Nanobody designs against the FAD assembly factor SdhE

Target, SdhE from Pseudomonadota: MNDDVEIRKLKWRCRRGMRELDQLLERWLDTSWRQSGTADRATFLRLLDSEDDRLWKWFLGHEDAPDAELQSLIERIRTR

Starting nanobody (VHH): QVQLVESGGGLVQAGGSLRLSCAASGFTVSDNTTYWYRQAPGKEREWVAAIKRGGGSTRYADSVKGRFTISRDNAKNTVYLQMNSLKPEDTAVYYCNVMIELSPRDRGMYWGQGTQVTVSA

The predicted pose of the binder on its target:
Amino acid sequence: MNDDVEIRKLKWRCRRGMRELDQLLERWLDTSWRQSGTADRATFLRLLDSEDDRLWKWFLGHEDAPDAELQSLIERIRTR
Amino acid sequence: QVQLVESGGGLVQAGGSLRLSCAASGFTVSDNTTYWYRQAPGKEREWVAAIKRGGGSTRYADSVKGRFTISRDNAKNTVYLQMNSLKPEDTAVYYCNVMIELSPRDRGMYWGQGTQVTVSA
């Protein structure tokens, strides 16, 4: 399986037009996707399907994500 | 200029307690959600606790629930982490963290320099 092609497609999906949000998503993709298991990859895909204003509120901590898996991933992305 | 300064770390025996402080400047802590993270040697930085803006609801990592309490003093613009029943596994550098949006052109992620907590057996 060639993860490089998939990562380039995912990187396009990480670009939301807001520098700070783009950097959070792209850093996690670049540092963590390859070593992630199936569950974390699926959670990241669900995160990317979310609306930009919701994502931003979650990263700010102004609103909780709708489930514990998304919330845990957001907390880990913040470290990147 | 946004700044976070942690203090209160030290050497303590297992079963003991410490209270960490995160003094904030350049923003109002009650308008923002503040996080504690920690990083043990050779490990990834991990989330410990959060206190939400406004009403101040709190969340904790499973590994610290019941032992650690995050709190906030709005008059001092400071966030605290009370750590009780400390274990050697709690040994780490502890960081406070905030992501702030003062305006669309003035936003970012901020970390303090950290404070060392060492728990001896």

The site on SdhE took in a loop from Arg16 to Glu20 with nearby Leu21 and Leu24, a largely hydrophobic helical patch from Trp56 to Leu60, an acidic loop from Gly61 to Asp64, and the helix bearing Gln71, Glu75, Arg78 and Thr79. The starting nanobody met the acidic loop with CDR1 and CDR2, the hydrophobic patch with CDR3, and the last helix largely with its framework.

All structures and binding effects here came from models and are not experimental findings. Residues are numbered sequentially along each chain, without an antibody scheme. Every swap was made in the nanobody, on the best design so far, called the template.

Design 1. K52R/R107S, in CDR2 and CDR3, was predicted to bind better than the starting nanobody and became the template. Lys52 had hydrogen bonded to the backbone of the target's Gly61 and formed a salt bridge with Asp64. Arg52 kept both, added a hydrogen bond to the His62 backbone and packed against Glu63, as suits a broad guanidinium group facing an acidic loop.

Ser107 stayed against the target's Trp56 but gave up the arginine's contacts with Met18 and Glu20. Nearby, the nanobody's Arg105 gained a backbone hydrogen bond with the target's Arg19, and Asp106 a salt bridge to it, while Met99 lost its packing and Glu101 its hydrogen bond with Trp56. Neither swap could be credited separately.

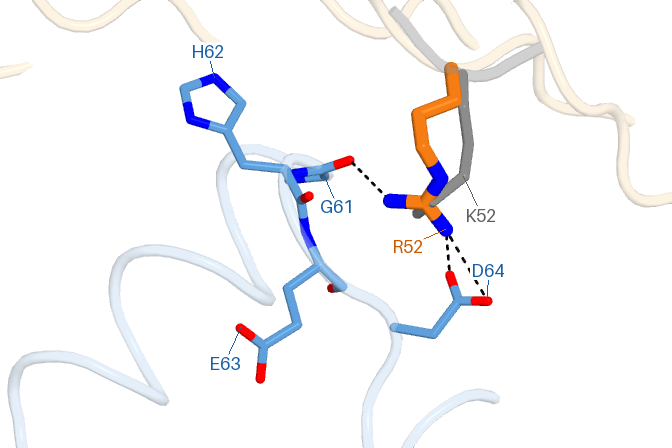
K52R beside the target's Gly61, His62, Glu63 and Asp64, with the old side chain gray, the new one orange and target residues blue. Dashes in these pictures mark polar contacts in a single prediction; the text goes by what most predictions agree on, which may be fewer bonds.

Design 2. With Y35P/G108T, in CDR1 and CDR3, predicted binding was greatly reduced. Tyr35 had packed against the target's Arg78, which proline hardly reached, and Thr108 only grazed Glu20. The nanobody's Arg52 gained packing on Asp64 but lost its hydrogen bonds to the target backbone, and Arg45 left Thr79. Proline may have distorted the strand as well as removing the aromatic ring, though the threonine could share the blame.

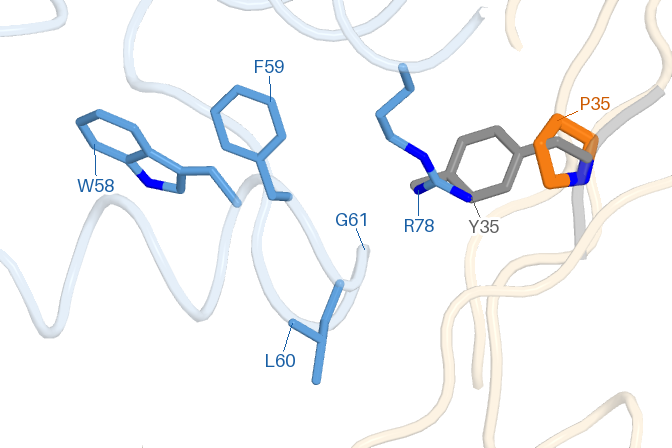
Y35P with the target's Trp58 to Gly61 and Arg78.

Design 3. The CDR3 pair N97E/I100F was predicted to be severely damaging. Asn97 had hydrogen bonded to the target's Arg78, and Ile100 had lightly touched Leu60. The variant could not be placed reliably on the target, so there were no new contacts to explain the result. Glutamate might seem a natural partner for Arg78, but nothing here supported that pairing.

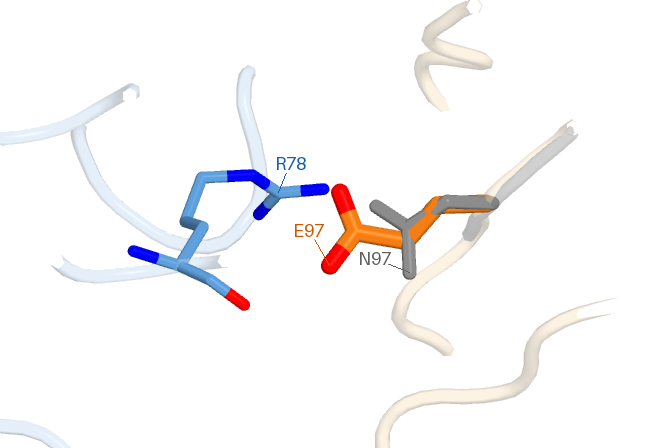
N97E near the target's Arg78, with the variant laid onto the template's pose.

Design 4. S103G, in CDR3, improved predicted binding and was carried forward. Serine and glycine alike only brushed the target's Trp56. The gain appeared further along the loop, where the nanobody's Ser107 formed a hydrogen bond to the backbone of the target's Arg19. Glycine permits backbone angles that other residues disfavor, which may have let CDR3 settle more closely.

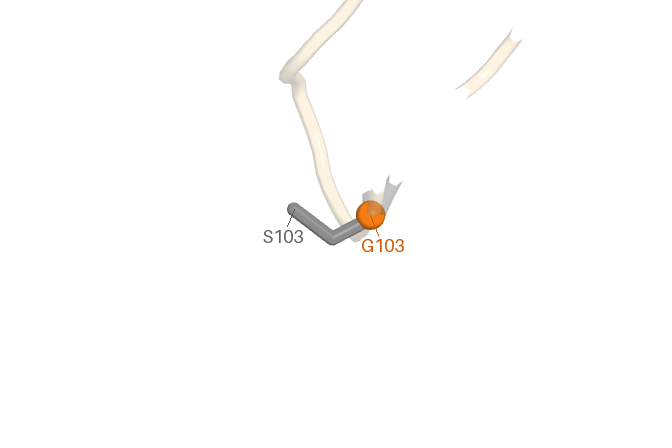
S103G, with no target residue close enough to be drawn.

Design 5. R52V, in CDR2, was a poorer predicted binder than the template. Arginine had engaged the whole target loop from Gly61 to Asp64, whereas valine just skimmed Gly61. Being short and uncharged, it could supply neither the hydrogen bonds nor the salt bridge, the likely reason for the decline.

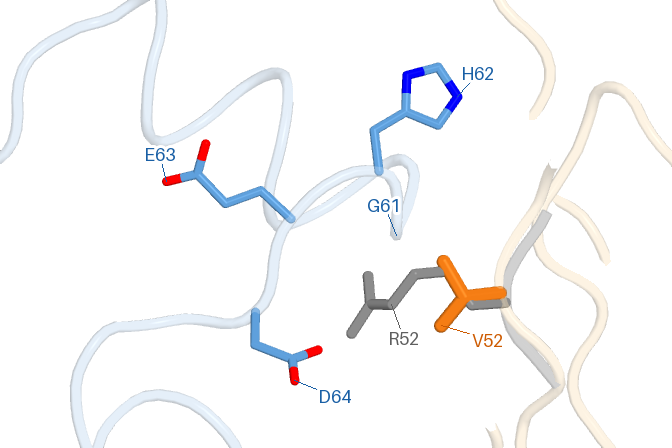
R52V with the target's Gly61, His62, Glu63 and Asp64.

Design 6. R52F was predicted to weaken binding sharply. Phenylalanine packed against the target's Gly61 and Asp64 but offered none of arginine's polar bonds. The nanobody also lost contacts from Glu44 to the target's Arg80, Arg59 to Gln71 and Ser107 to the Arg19 backbone. Bulk apparently could not replace charge and hydrogen bond donors, and the ring may have shifted the wider interface.

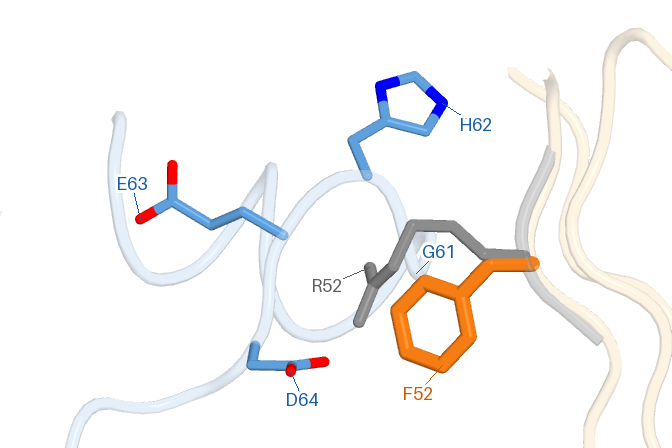
R52F with the target's loop from Gly61 to Asp64.

Design 7. Y35R, in CDR1, was predicted to bind worse. Arg35 still packed against the target's Arg78 and added packing and a salt bridge with Glu75, to which the nanobody's Tyr37 also gained a hydrogen bond. However, the swap put a positive charge close to Arg78, and Ser107 lost its hydrogen bond to the Arg19 backbone. Repulsion and the missing ring plausibly outweighed the new salt bridge.

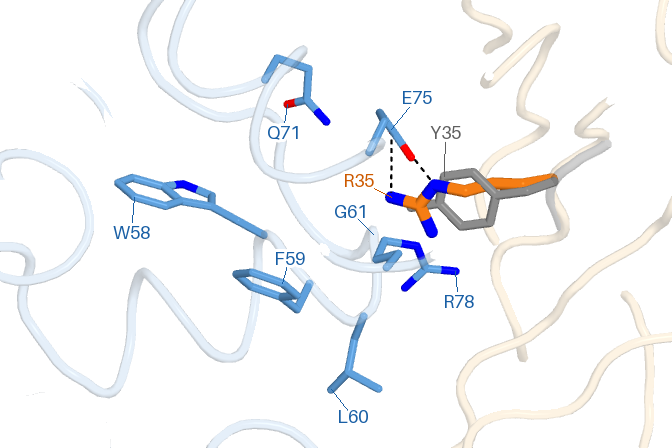
Y35R among the target's Trp58 to Gly61, Gln71, Glu75 and Arg78.

Design 8. For Y35Q/L102K, in CDR1 and CDR3, predicted binding was much reduced. Glutamine kept only a faint contact with the target's Arg78, and Lys102 lost the leucine's slight touch on Arg19. The Ser107 hydrogen bond to the Arg19 backbone again disappeared. The result fitted a need for an aromatic face at position 35, although a lysine near the target's basic loop may also have hurt.

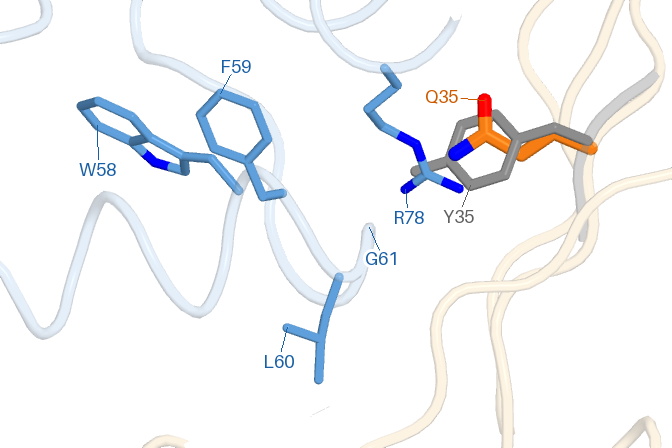
Y35Q with the target's Trp58 to Gly61 and Arg78.

Design 9. Y35W was predicted to be tolerated, with binding about unchanged, and the template kept its tyrosine. Tryptophan preserved the packing against the target's Arg78 and also reached Leu60 and Gly61. Aromatic rings sit well against arginine, and this shared feature seemed to matter more than the extra surface covered.

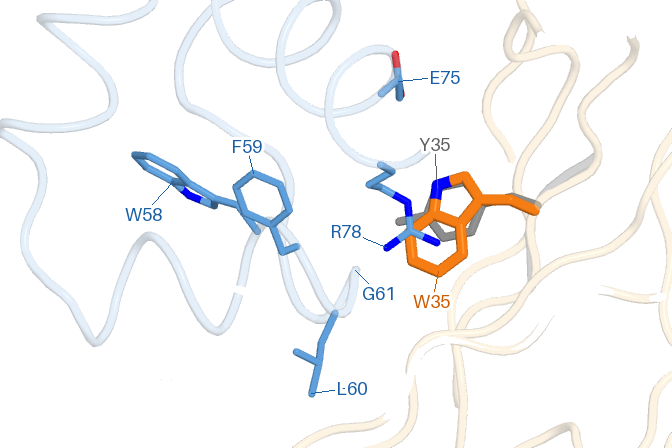
Y35W with the target's Trp58 to Gly61, Glu75 and Arg78.

Design 10. G55D/G108S, in CDR2 and CDR3, was predicted to be advantageous and became the template. Position 55 had no lasting target contact before or after, and Ser108 grazed the target's Glu20 much as glycine had. Elsewhere, the nanobody's Met99 gained packing against Leu21, while Arg52 lost its hydrogen bond to the Gly61 backbone. The swapped residues' own contacts did not explain the gain, which may have come from a change in loop shape.

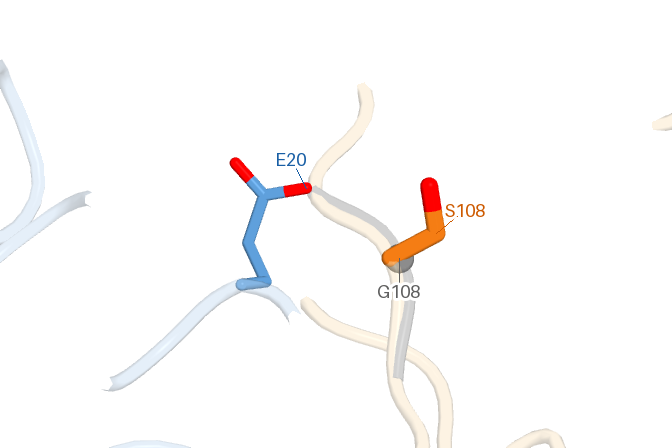
G108S beside the target's Glu20.

Design 11. R105K, in CDR3, left predicted binding essentially unchanged and was not adopted. Lysine retained the packing against the target's Met18 and the backbone pairing with Arg19, but lost arginine's hydrogen bond to the Arg16 backbone and its salt bridge with Asp52. The retained contacts were probably the more important ones.

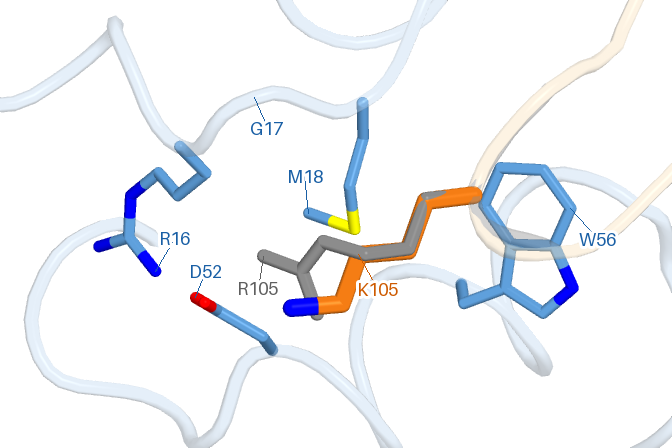
R105K with the target's Arg16, Gly17, Met18, Asp52 and Trp56.

Design 12. R59D/S108N, in CDR2 and CDR3, was a far poorer predicted binder. Arg59 had formed salt bridges with the target's Asp64 and Glu75 and packed against Gln71, while Ser108 had only brushed Glu20. No dependable pose emerged for the variant. Placing aspartate between acidic target residues was the likelier cause, though the swaps were not separated.

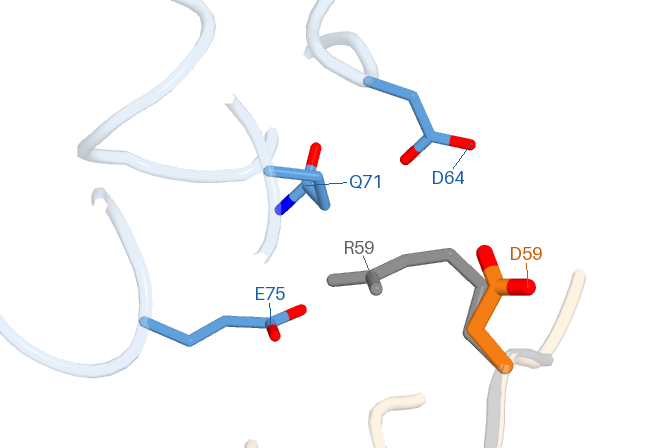
R59D near the target's Asp64, Gln71 and Glu75, with the variant laid onto the template's pose.

Design 13. T33Y/R52M, in CDR1 and CDR2, was predicted to bind far worse. Thr33 had packed against the target's Gly61 and hydrogen bonded to its backbone, and Arg52 had held His62, Glu63 and Asp64. The variant's placement was too uncertain to read contacts from. Methionine lacks arginine's charge and donors, and tyrosine may have been too large for the threonine's space.

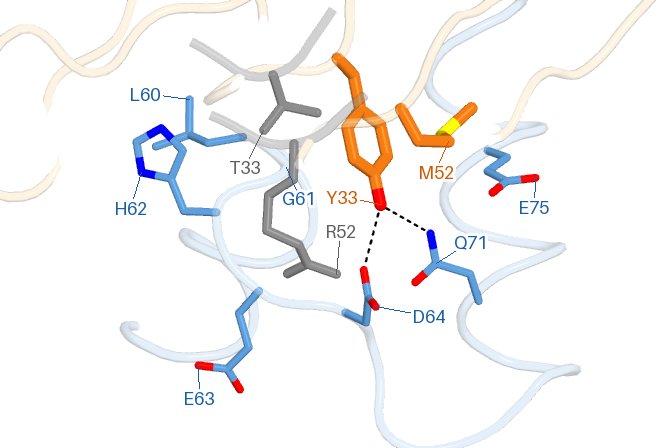
T33Y/R52M with the target's Leu60 to Asp64, Gln71 and Glu75.

Design 14. Two CDR3 swaps, E101D/S108G, were predicted to weaken binding. Asp101 packed against the target's Trp56 and Leu60 as glutamate had, and Gly108 lost the light contact with Glu20. Elsewhere in the loop, Met99 came away from the target's Leu21, Asp106 stopped packing against Arg19, and Ser107 lost a hydrogen bond to the Arg19 backbone. Either swap could have loosened the fit of CDR3.

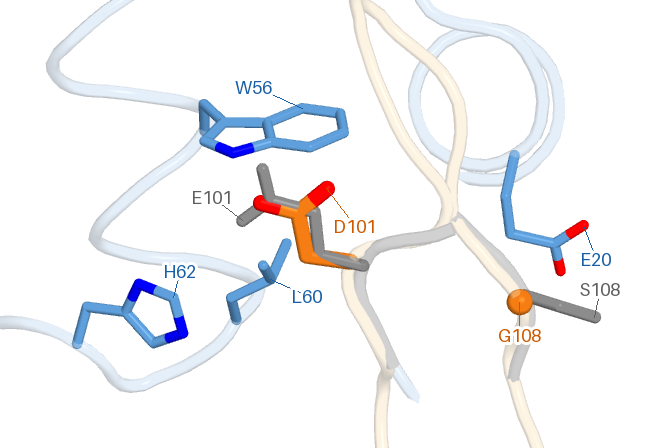
E101D/S108G with the target's Glu20, Trp56, Leu60 and His62.

Design 15. R59F/S108G was predicted to be strongly damaging. Phe59 packed against the target's Asp64, but the salt bridges with Asp64 and Glu75 and the contact with Gln71 were gone. Position 108 still grazed Glu20. Together with design 12, this suggested a need for positive charge at position 59, though both designs also replaced Ser108.

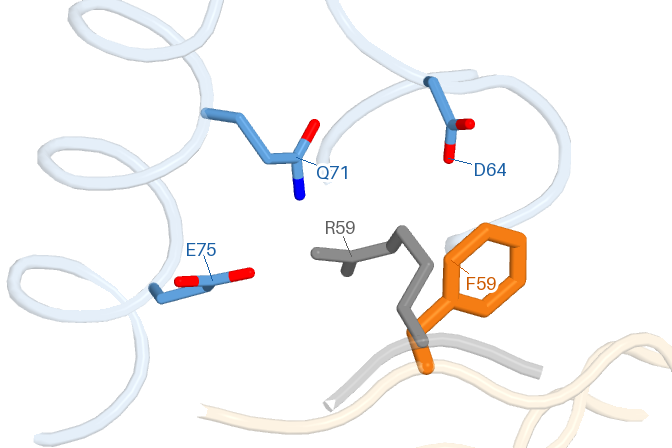
R59F with the target's Asp64, Gln71 and Glu75.

Design 16. R52F/L102S, in CDR2 and CDR3, greatly reduced predicted binding. Phe52 only packed against the target's Asp64, without arginine's polar bonds, and Ser102 lost the slight contact with Arg19. The nanobody's Arg105 gained a salt bridge with the target's Asp53 but lost its hydrogen bonds to the Arg16 and Arg19 backbone, and Met99 left Leu21. R52F alone had been highly damaging in the predictions for design 6, so it may account for much of this loss.

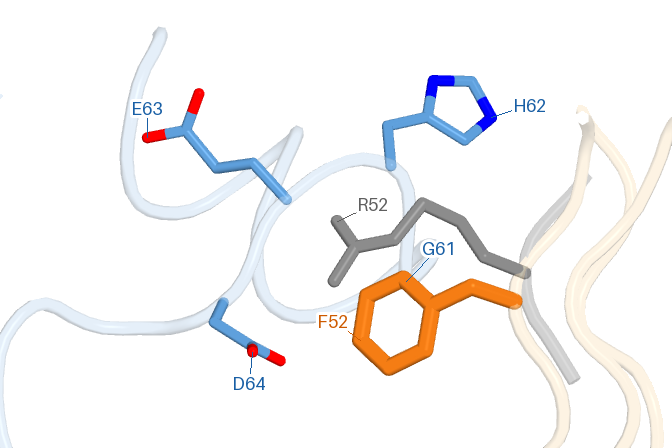
R52F beside the target's Gly61, His62, Glu63 and Asp64.

The best overall was design 10, carrying K52R/G55D/S103G/R107S/G108S. It was predicted to bind far better than the starting nanobody, and its interface was modelled with confidence.

Final sequence: QVQLVESGGGLVQAGGSLRLSCAASGFTVSDNTTYWYRQAPGKEREWVAAIRRGDGSTRYADSVKGRFTISRDNAKNTVYLQMNSLKPEDTAVYYCNVMIELGPRDSSMYWGQGTQVTVSA

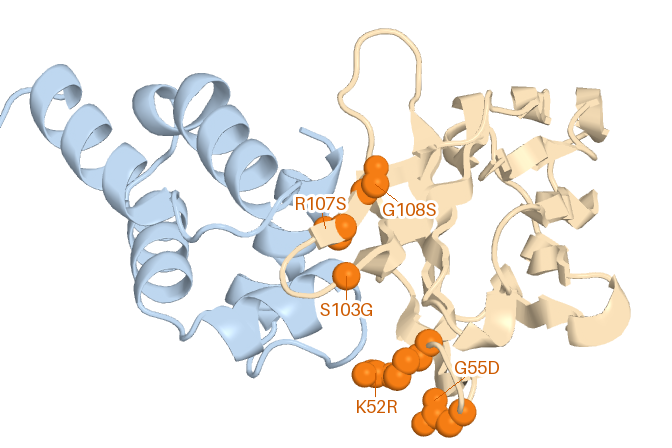
The final complex, with the target pale blue, the nanobody pale orange and side chains that differ from the start as orange spheres.

Against SdhE, the predictions favored long, positively charged side chains facing the target's acidic residues: Arg52 at the Gly61 to Asp64 loop and, on less direct evidence, Arg59 between Asp64 and Glu75. They favored an aromatic residue, tyrosine or tryptophan, at position 35 against the target's Arg78. In CDR3 they favored glycine at 103 and, as parts of paired swaps, serine at 107 and 108, with arginine or lysine at 105. This loop laid positions 105 to 107 along the target's Arg19 and set the hydrophobic Met99 against Leu21, Leu24, Phe59 and Leu60. The small polar Thr33 and Asn97 hydrogen bonded to the target's Gly61 and Arg78, and framework residues Tyr37, Arg45, Trp47 and Trp111 covered Glu75 and Thr79.

The predictions argued against hydrophobic residues at 52 and against positive charge at 35, even where it gained a salt bridge. Less certainly, since the evidence came from paired swaps, they disfavored proline or glutamine at 35, an acidic or aromatic residue at 59, and larger side chains at 33, 97 and 100.